# Nanobody design against a bacterial putative integron gene cassette protein

Target: MQNNDGIGLMNDTKWDELRIAMYEYPQTLMWRTKDIENGYISEWDAEWYYHFRPSLNSYKTIEWVEILIDDEQTKQEIIKILKKIHVPGEVEETIIRVYGYAKDKYVDYI

Starting nanobody, numbered sequentially along the chain: QVQLVESGGGLVQAGGSLRLSCAASGSISNAKLAGWYRQAPGKQRELVAAILRNGRTYYADSVKGRFTLSRDNAKNTVYLQMNSLKPEDTAVYYCNVRLYRDYWGQGTQVTVSS

Backbone model:
Amino acid sequence: MQNNDGIGLMNDTKWDELRIAMYEYPQTLMWRTKDIENGYISEWDAEWYYHFRPSLNSYKTIEWVEILIDDEQTKQEIIKILKKIHVPGEVEETIIRVYGYAKDKYVDYI
Amino acid sequence: QVQLVESGGGLVQAGGSLRLSCAASGSISNAKLAGWYRQAPGKQRELVAAILRNGRTYYADSVKGRFTLSRDNAKNTVYLQMNSLKPEDTAVYYCNVRLYRDYWGQGTQVTVSS
């Protein structure tokens, strides 16, 4: 369904692959999300398996997730993982952002 | 297998302080993460503070400047110093240590009266 929330870019399978890959990564990665419906940005969290998994509409409300990465080697490893999953996003100095929706800009694949 | 035992919770007036301790039954020196989550009634469990293997610390915005996380690897213990407590800090606080897998304590109640 399309309203004023933008165009969906992810499906549940890709979100699950990302969640499990981040959970299994040898170092703990911090994450936070922006909600597409109300714009709320969550606090940072480190629990990927239970807290980042869907319950009622959990994946469907993710405008984006930011993954905090402040180490270049880790960043390159995570980029490789995300490329294999084939997710839309951006790589910045200390974060990688993966988009669930394209609201007001073009988003390319990592 | 590791067991975590929290202590130091209780009832305190707003503006007061508490120090939570989490004693692990085994070594936590290689933990990927050691820290504290909290859960207030009707809310999701949220990260309060964490210290990573490389020593970097993270704090929820709502507790920055008031809470201090520390770790004593020799005692296999994680501490949360909570100052300037507010009623909004009322919750069950859970110790979390990630080694090969996640370990959780059973929780300790913190109640801050106005």

All structures and binding effects here are computed estimates, and none has been tested by experiment.

## Round 1

Problem: What happens when the binder's Leu33, in CDR1, is changed to Ser?

Solution: Predicted affinity rises. Leu33 only rests against the target's Thr28, while serine keeps that contact and adds a hydrogen bond. A small hydroxyl side chain probably suits this polar neighbor better. The variant becomes the template, the best design so far, on which further replacements are made.

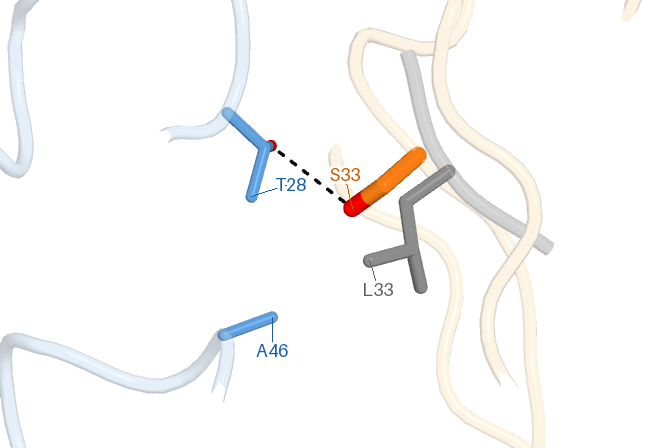
Leu33 to Ser near the target's Thr28 and Ala46, with the old side chain gray, the new one orange and target residues blue. These views use one predicted model apiece and draw its polar contacts as dashes; the text follows the consensus of the predictions, so the two can differ.

## Round 2

Problem: How does Tyr58 to Gly, in CDR2, affect the design?

Solution: It is predicted to be strongly deleterious. The tyrosine ring lies against the target's Met30 and Trp44, whereas glycine hardly reaches Met30. Removing the side chain likely leaves this hydrophobic patch uncovered. Tyr58 stays.

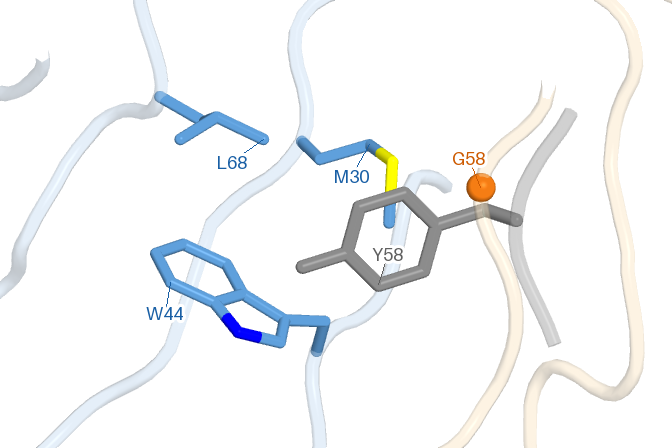
Tyr58 to Gly, with the target's Met30, Trp44 and Leu68.

## Round 3

Problem: What follows from Arg98 to Leu, in CDR3?

Solution: Predicted affinity falls sharply. Arg98 lies along the target's Tyr23 and hydrogen-bonds to its backbone and to Thr28. Leucine's side chain cannot make such bonds, which may be why the variant has no reliably modeled binding position. The template is kept.

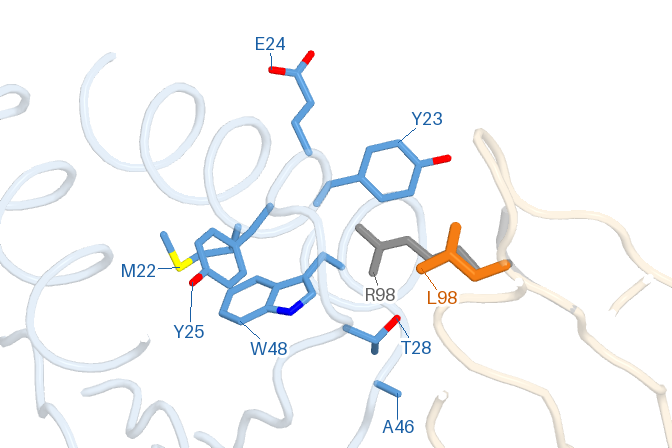
Arg98 to Leu, laid onto the template's pose near the target's Tyr23 and Thr28.

## Round 4

Problem: What is the effect of Arg56 to Lys, in CDR2?

Solution: The replacement is predicted to be neutral. Arg56 forms a salt bridge with the target's Asp70. Lysine touches Asp70 without bridging in this model, but its positive charge may be enough. Arg56 is retained.

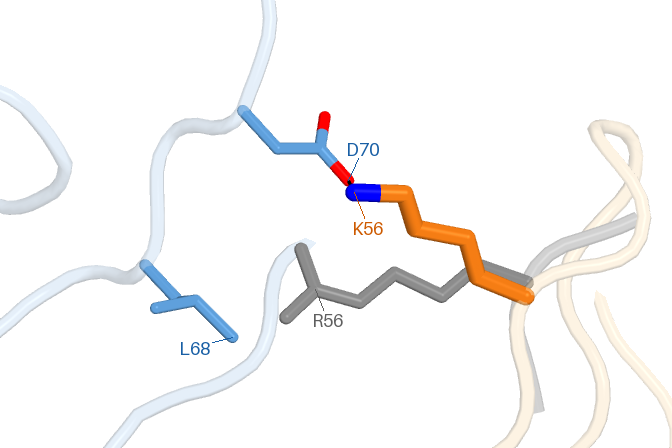
Arg56 to Lys beside the target's Leu68 and Asp70.

## Round 5

Problem: How does the design fare with Arg98 to Val, in CDR3?

Solution: It is inferior by the score. Short, nonpolar valine has no lasting contact with the target, so arginine's bonds to Tyr23 and Thr28 disappear. The binder's Lys32 picks up the Tyr23 backbone, apparently without making up the loss. The contacts do not explain why valine costs less than leucine. The template stands.

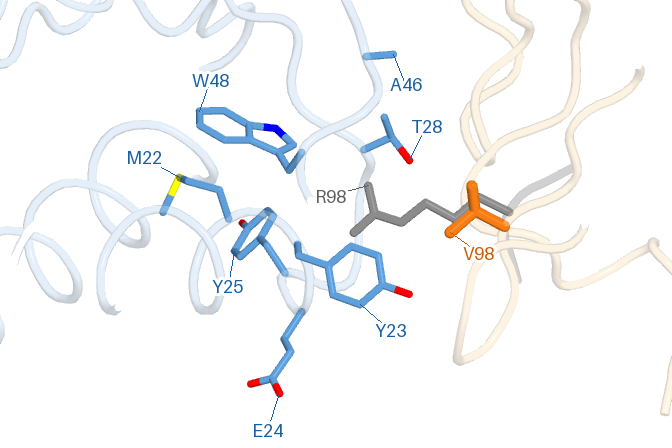
Arg98 to Val near the target's Tyr23 and Thr28.

## Round 6

Problem: What do Lys32 to Arg, in CDR1, and Asp102 to Lys, in CDR3, do together?

Solution: The pair is computed to be highly unfavorable. In the template, Lys32 bonds to the backbone of the target's Tyr25 and leans on Pro26, while Asp102 sits near the like-charged target Glu47. Reversing that charge might seem helpful, but the variant cannot be placed on the target with confidence. Neither replacement can be blamed individually, and both are dropped.

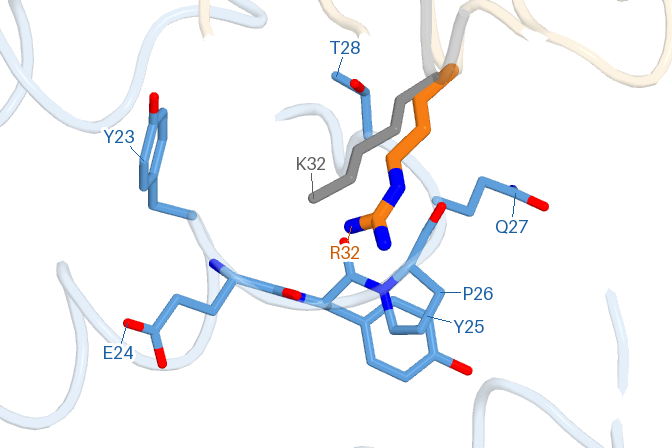
Lys32 to Arg, laid onto the template's pose near the target's Tyr25 and Pro26.

## Round 7

Problem: What does Asp102 to Thr, in CDR3, do?

Solution: It is predicted to be beneficial. Threonine removes the negative charge beside the target's Glu47, hydrogen-bonds to Tyr23 through both backbone and side chain, and touches Tyr50. Nearby, the binder's Asn96 gains a bond to Glu47 and its Trp104 meets Tyr50. Relieving repulsion while staying small and polar probably accounts for the gain. This is the new template.

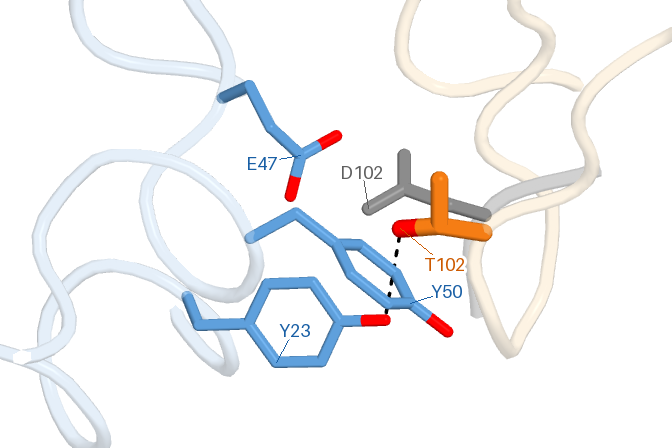
Asp102 to Thr among the target's Tyr23, Glu47 and Tyr50.

## Round 8

Problem: What comes of combining Tyr58 to Phe, in CDR2, with Arg98 to Lys, in CDR3?

Solution: The combination is superior by the score. Phe58 covers the target's Met30 and Leu68 as tyrosine does, and Lys98 preserves the contact with Tyr23 and the bond to its backbone. Elsewhere, the binder's Leu52 regains Met30 and its Asp61 engages the target's Glu43, while Thr102 loses its side-chain bond to Tyr23. The credit cannot be divided between these conservative replacements, and both enter the template.

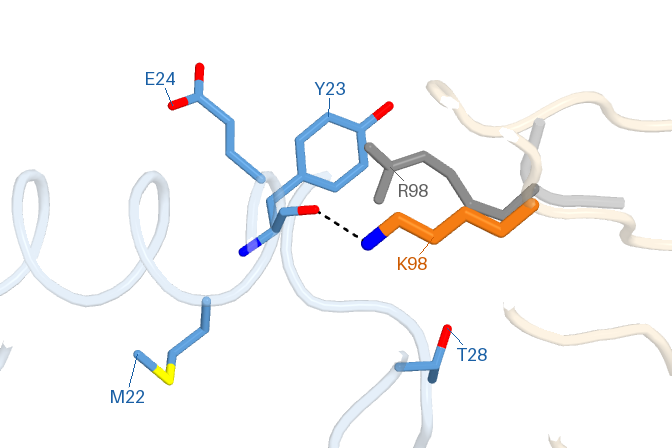
Arg98 to Lys near the target's Tyr23 and Thr28.

## Round 9

Problem: How do Leu52 to Phe and Phe58 to Tyr, both in CDR2, compare with the template?

Solution: Together they are predicted to be neutral. Phe52 touches the target's Thr28 and Met30 just as leucine does. Tyr58 keeps Met30 and trades Leu68 for Trp44. The hydrophobic surface seems similarly covered either way, and the template is unchanged.

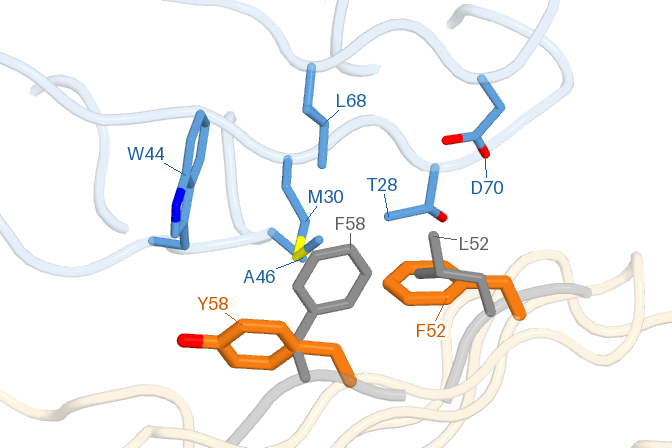
Leu52 to Phe and Phe58 to Tyr, with the target's Thr28, Met30, Trp44 and Leu68.

## Round 10

Problem: What results from Arg56 to Leu together with Phe58 to Leu, in CDR2?

Solution: Predicted affinity falls steeply. Leu56 only grazes the target's Asp70 and cannot form the salt bridge. Leu58 holds Met30 but no longer reaches Leu68. Either loss could matter, and neither replacement is kept.

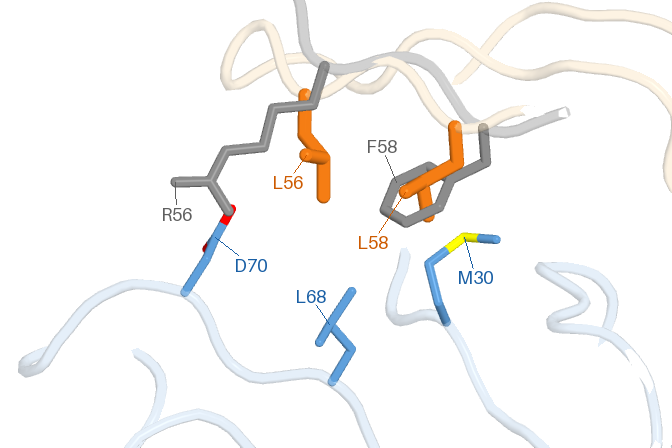
Phe58 to Leu and Arg56 to Leu, with the target's Met30, Leu68 and Asp70.

## Round 11

Problem: What is the outcome of Arg56 to Lys, in CDR2, with Thr102 to Met, in CDR3?

Solution: The pair is computed to be unfavorable. Lys56 maintains the salt bridge to the target's Asp70. In this template Thr102 hydrogen-bonds to the target's Glu47 and touches Tyr50; methionine does neither, though its backbone still bonds to Tyr23. Since Lys56 alone was neutral in round 4, Met102 is the likelier cause. The template remains.

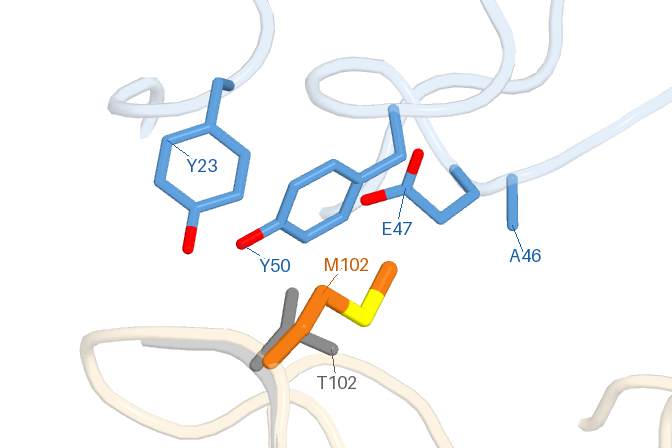
Thr102 to Met near the target's Tyr23, Glu47 and Tyr50.

## Round 12

Problem: How does the design respond to Leu52 to Ser, in CDR2?

Solution: The replacement is predicted to be severely deleterious. Leucine spans the target's Thr28 and Met30, but serine reaches only Thr28, and the binder's Ser33 loses its hold on Thr28 too. Hydrophobic bulk here probably both covers Met30 and steadies the neighboring contacts. Leu52 stays.

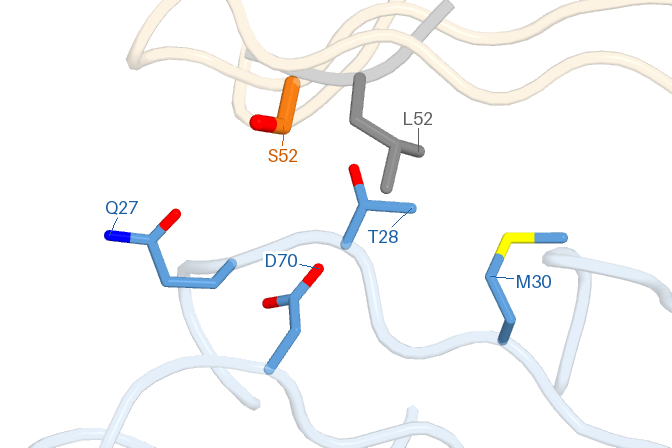
Leu52 to Ser beside the target's Thr28 and Met30.

## Round 13

Problem: What difference does Arg101 to Trp, in CDR3, make?

Solution: Predicted affinity is about the same. Both side chains merely brush the target's Tyr23, which suggests a peripheral position. The binder's Thr102 gains contact with Tyr23 to no evident benefit, and Arg101 is retained.

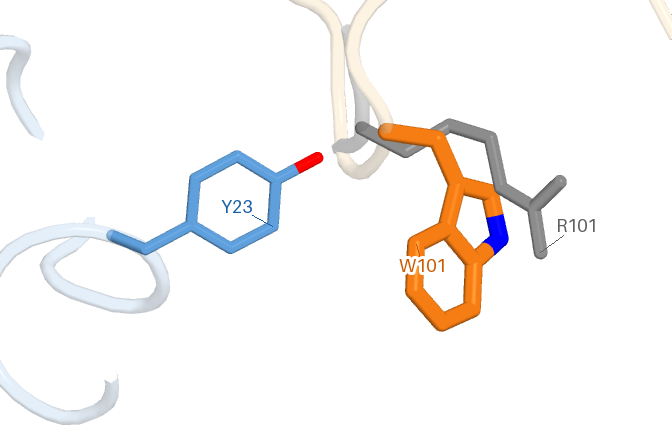
Arg101 to Trp near the target's Tyr23.

## Round 14

Problem: What happens with Arg56 to Asp, in CDR2, plus Lys98 to Leu, in CDR3?

Solution: The variant is far inferior by the score. Its placement on the target is uncertain. Aspartate would put a negative charge by the target's Asp70, and leucine cannot supply lysine's bond to the Tyr23 backbone. Leu98 alone was very costly in round 3, so the share due to Asp56 is unknown. Both are discarded.

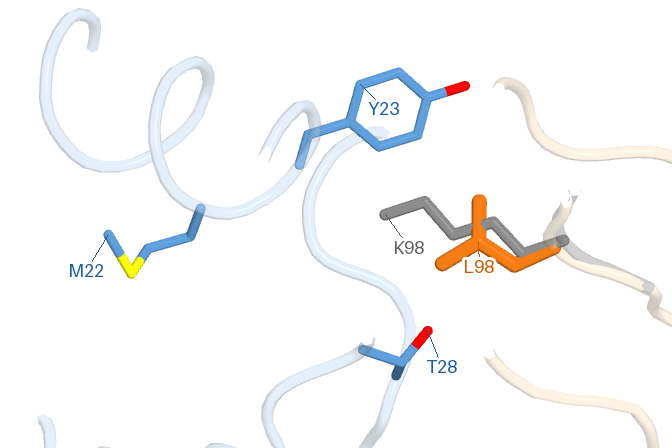
Lys98 to Leu, laid onto the template's pose near the target's Met22, Tyr23 and Thr28.

## Round 15

Problem: What is the effect of Thr102 to Leu, in CDR3?

Solution: Predicted affinity falls. Leucine still touches the target's Glu47, but loses threonine's bonds to Glu47 and Tyr23 and its contact with Tyr50. As with Met102, the binder's Asn96 lets go of Glu47 and its Trp104 leaves Tyr50. A larger nonpolar residue seems to disturb this network. Thr102 is kept.

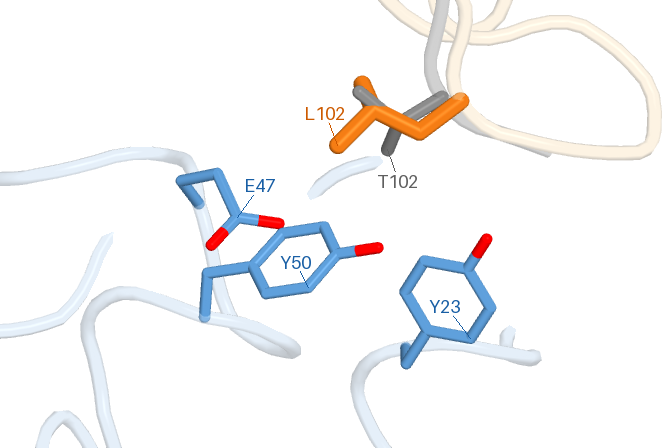
Thr102 to Leu among the target's Tyr23, Glu47 and Tyr50.

## Round 16

Problem: How does Thr57 to Ile, in CDR2, fare?

Solution: It is computed to be neutral. Neither residue makes persistent contact with the target, so the change in polarity probably matters little. The template carries on unchanged.

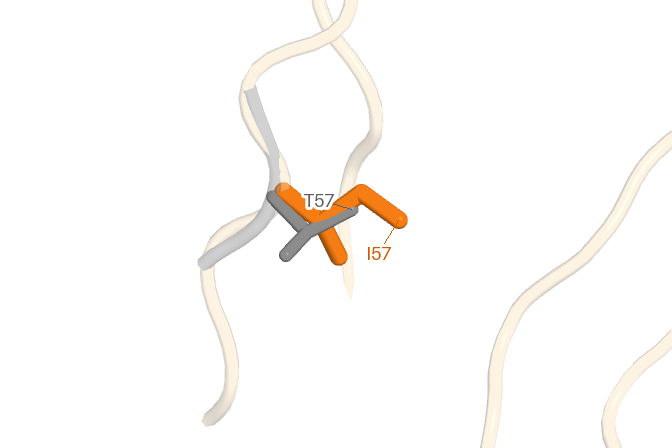
Thr57 to Ile, with no target residue close enough to be drawn.

## Round 17

Problem: What follows from Ser33 to Glu, in CDR1, with Arg101 to Lys, in CDR3?

Solution: The pair is predicted to be strongly deleterious. Glu33 presses against the target's Thr28 and Ala46 but lacks serine's hydrogen bond. Lys101, like arginine, scarcely meets Tyr23. Because position 101 tolerated tryptophan, the longer, charged Glu33 is the more plausible cause, though it is not tested alone. Neither is adopted.

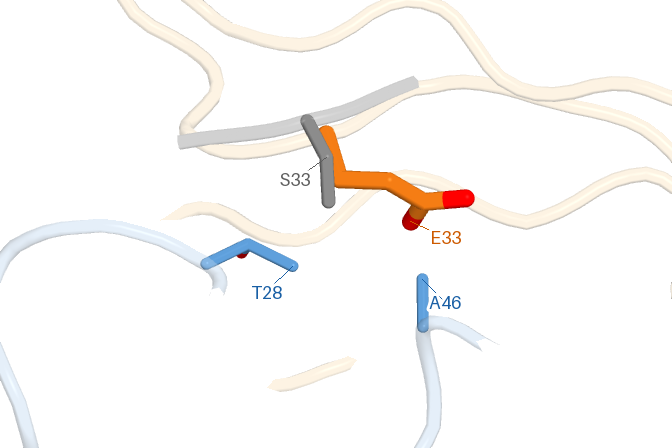
Ser33 to Glu beside the target's Thr28 and Ala46.

## Round 18

Problem: What do Ser33 to Leu, in CDR1, and Lys98 to Val, in CDR3, do in combination?

Solution: They are computed to be highly unfavorable. The binder shifts on the target: Leu33 meets Met30 instead of bonding to Thr28, and Val98 has no hold on Tyr23. The binder's Thr102 also loses its bonds to the target's Tyr23 and Glu47. Rounds 1 and 5 suggest that both replacements contribute. The template is retained.

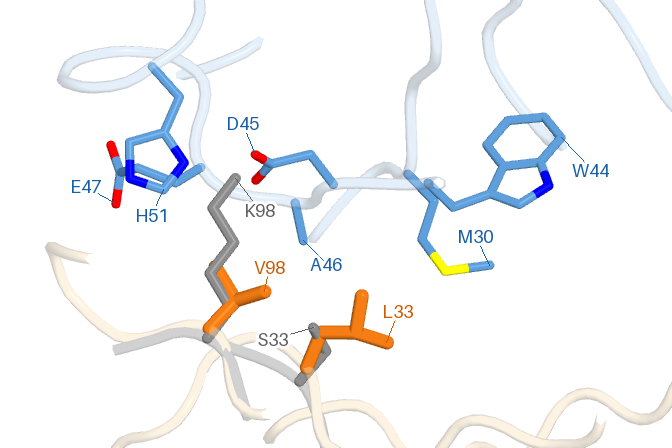
Lys98 to Val and Ser33 to Leu, with the old binder laid onto the new pose near the target's Met30, Trp44 and Glu47.

## The resulting design

The best design is the template from round 8, carrying Leu33 to Ser, Tyr58 to Phe, Arg98 to Lys and Asp102 to Thr. Its predicted affinity is far above that of the start, and its interface is modeled with confidence.

Final nanobody: QVQLVESGGGLVQAGGSLRLSCAASGSISNAKSAGWYRQAPGKQRELVAAILRNGRTFYADSVKGRFTLSRDNAKNTVYLQMNSLKPEDTAVYYCNVKLYRTYWGQGTQVTVSS

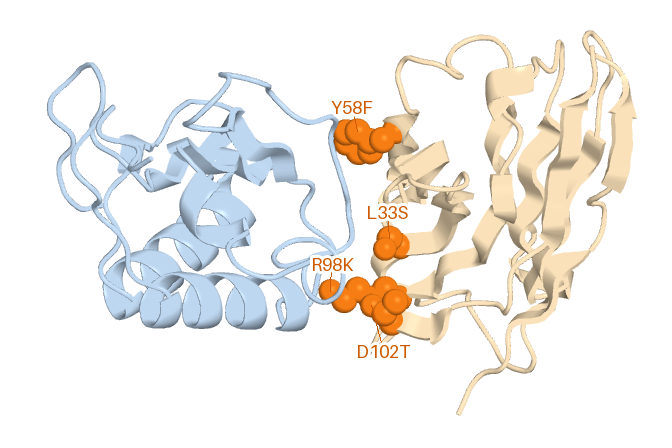
The whole final complex, with the target pale blue, the binder pale orange and side chains that differ from the start as orange spheres.

## What this target wants from a binder

The predictions favor small hydroxyl side chains at two binder positions: Ser33 for the target's Thr28, and Thr102 between its Tyr23, Glu47 and Tyr50. Position 98 does best with a long hydrogen-bond donor, Lys or Arg, that reaches the Tyr23 backbone. The hydrophobic patch around the target's Met30 favors an aromatic ring at 58 and Leu, or possibly Phe, at 52. Arg or Lys at 56 suits the target's Asp70, though loss of that charge is never tested alone.

The binder's framework residues Tyr37 and Arg45 hold the target's stretch from Asp45 to His51, but are never varied. Positions 57 and 101 appear tolerant.

The predictions disfavor aliphatic residues at 98, acidic or bulky nonpolar residues at 102, larger side chains at 33, and very small ones at 52 or 58.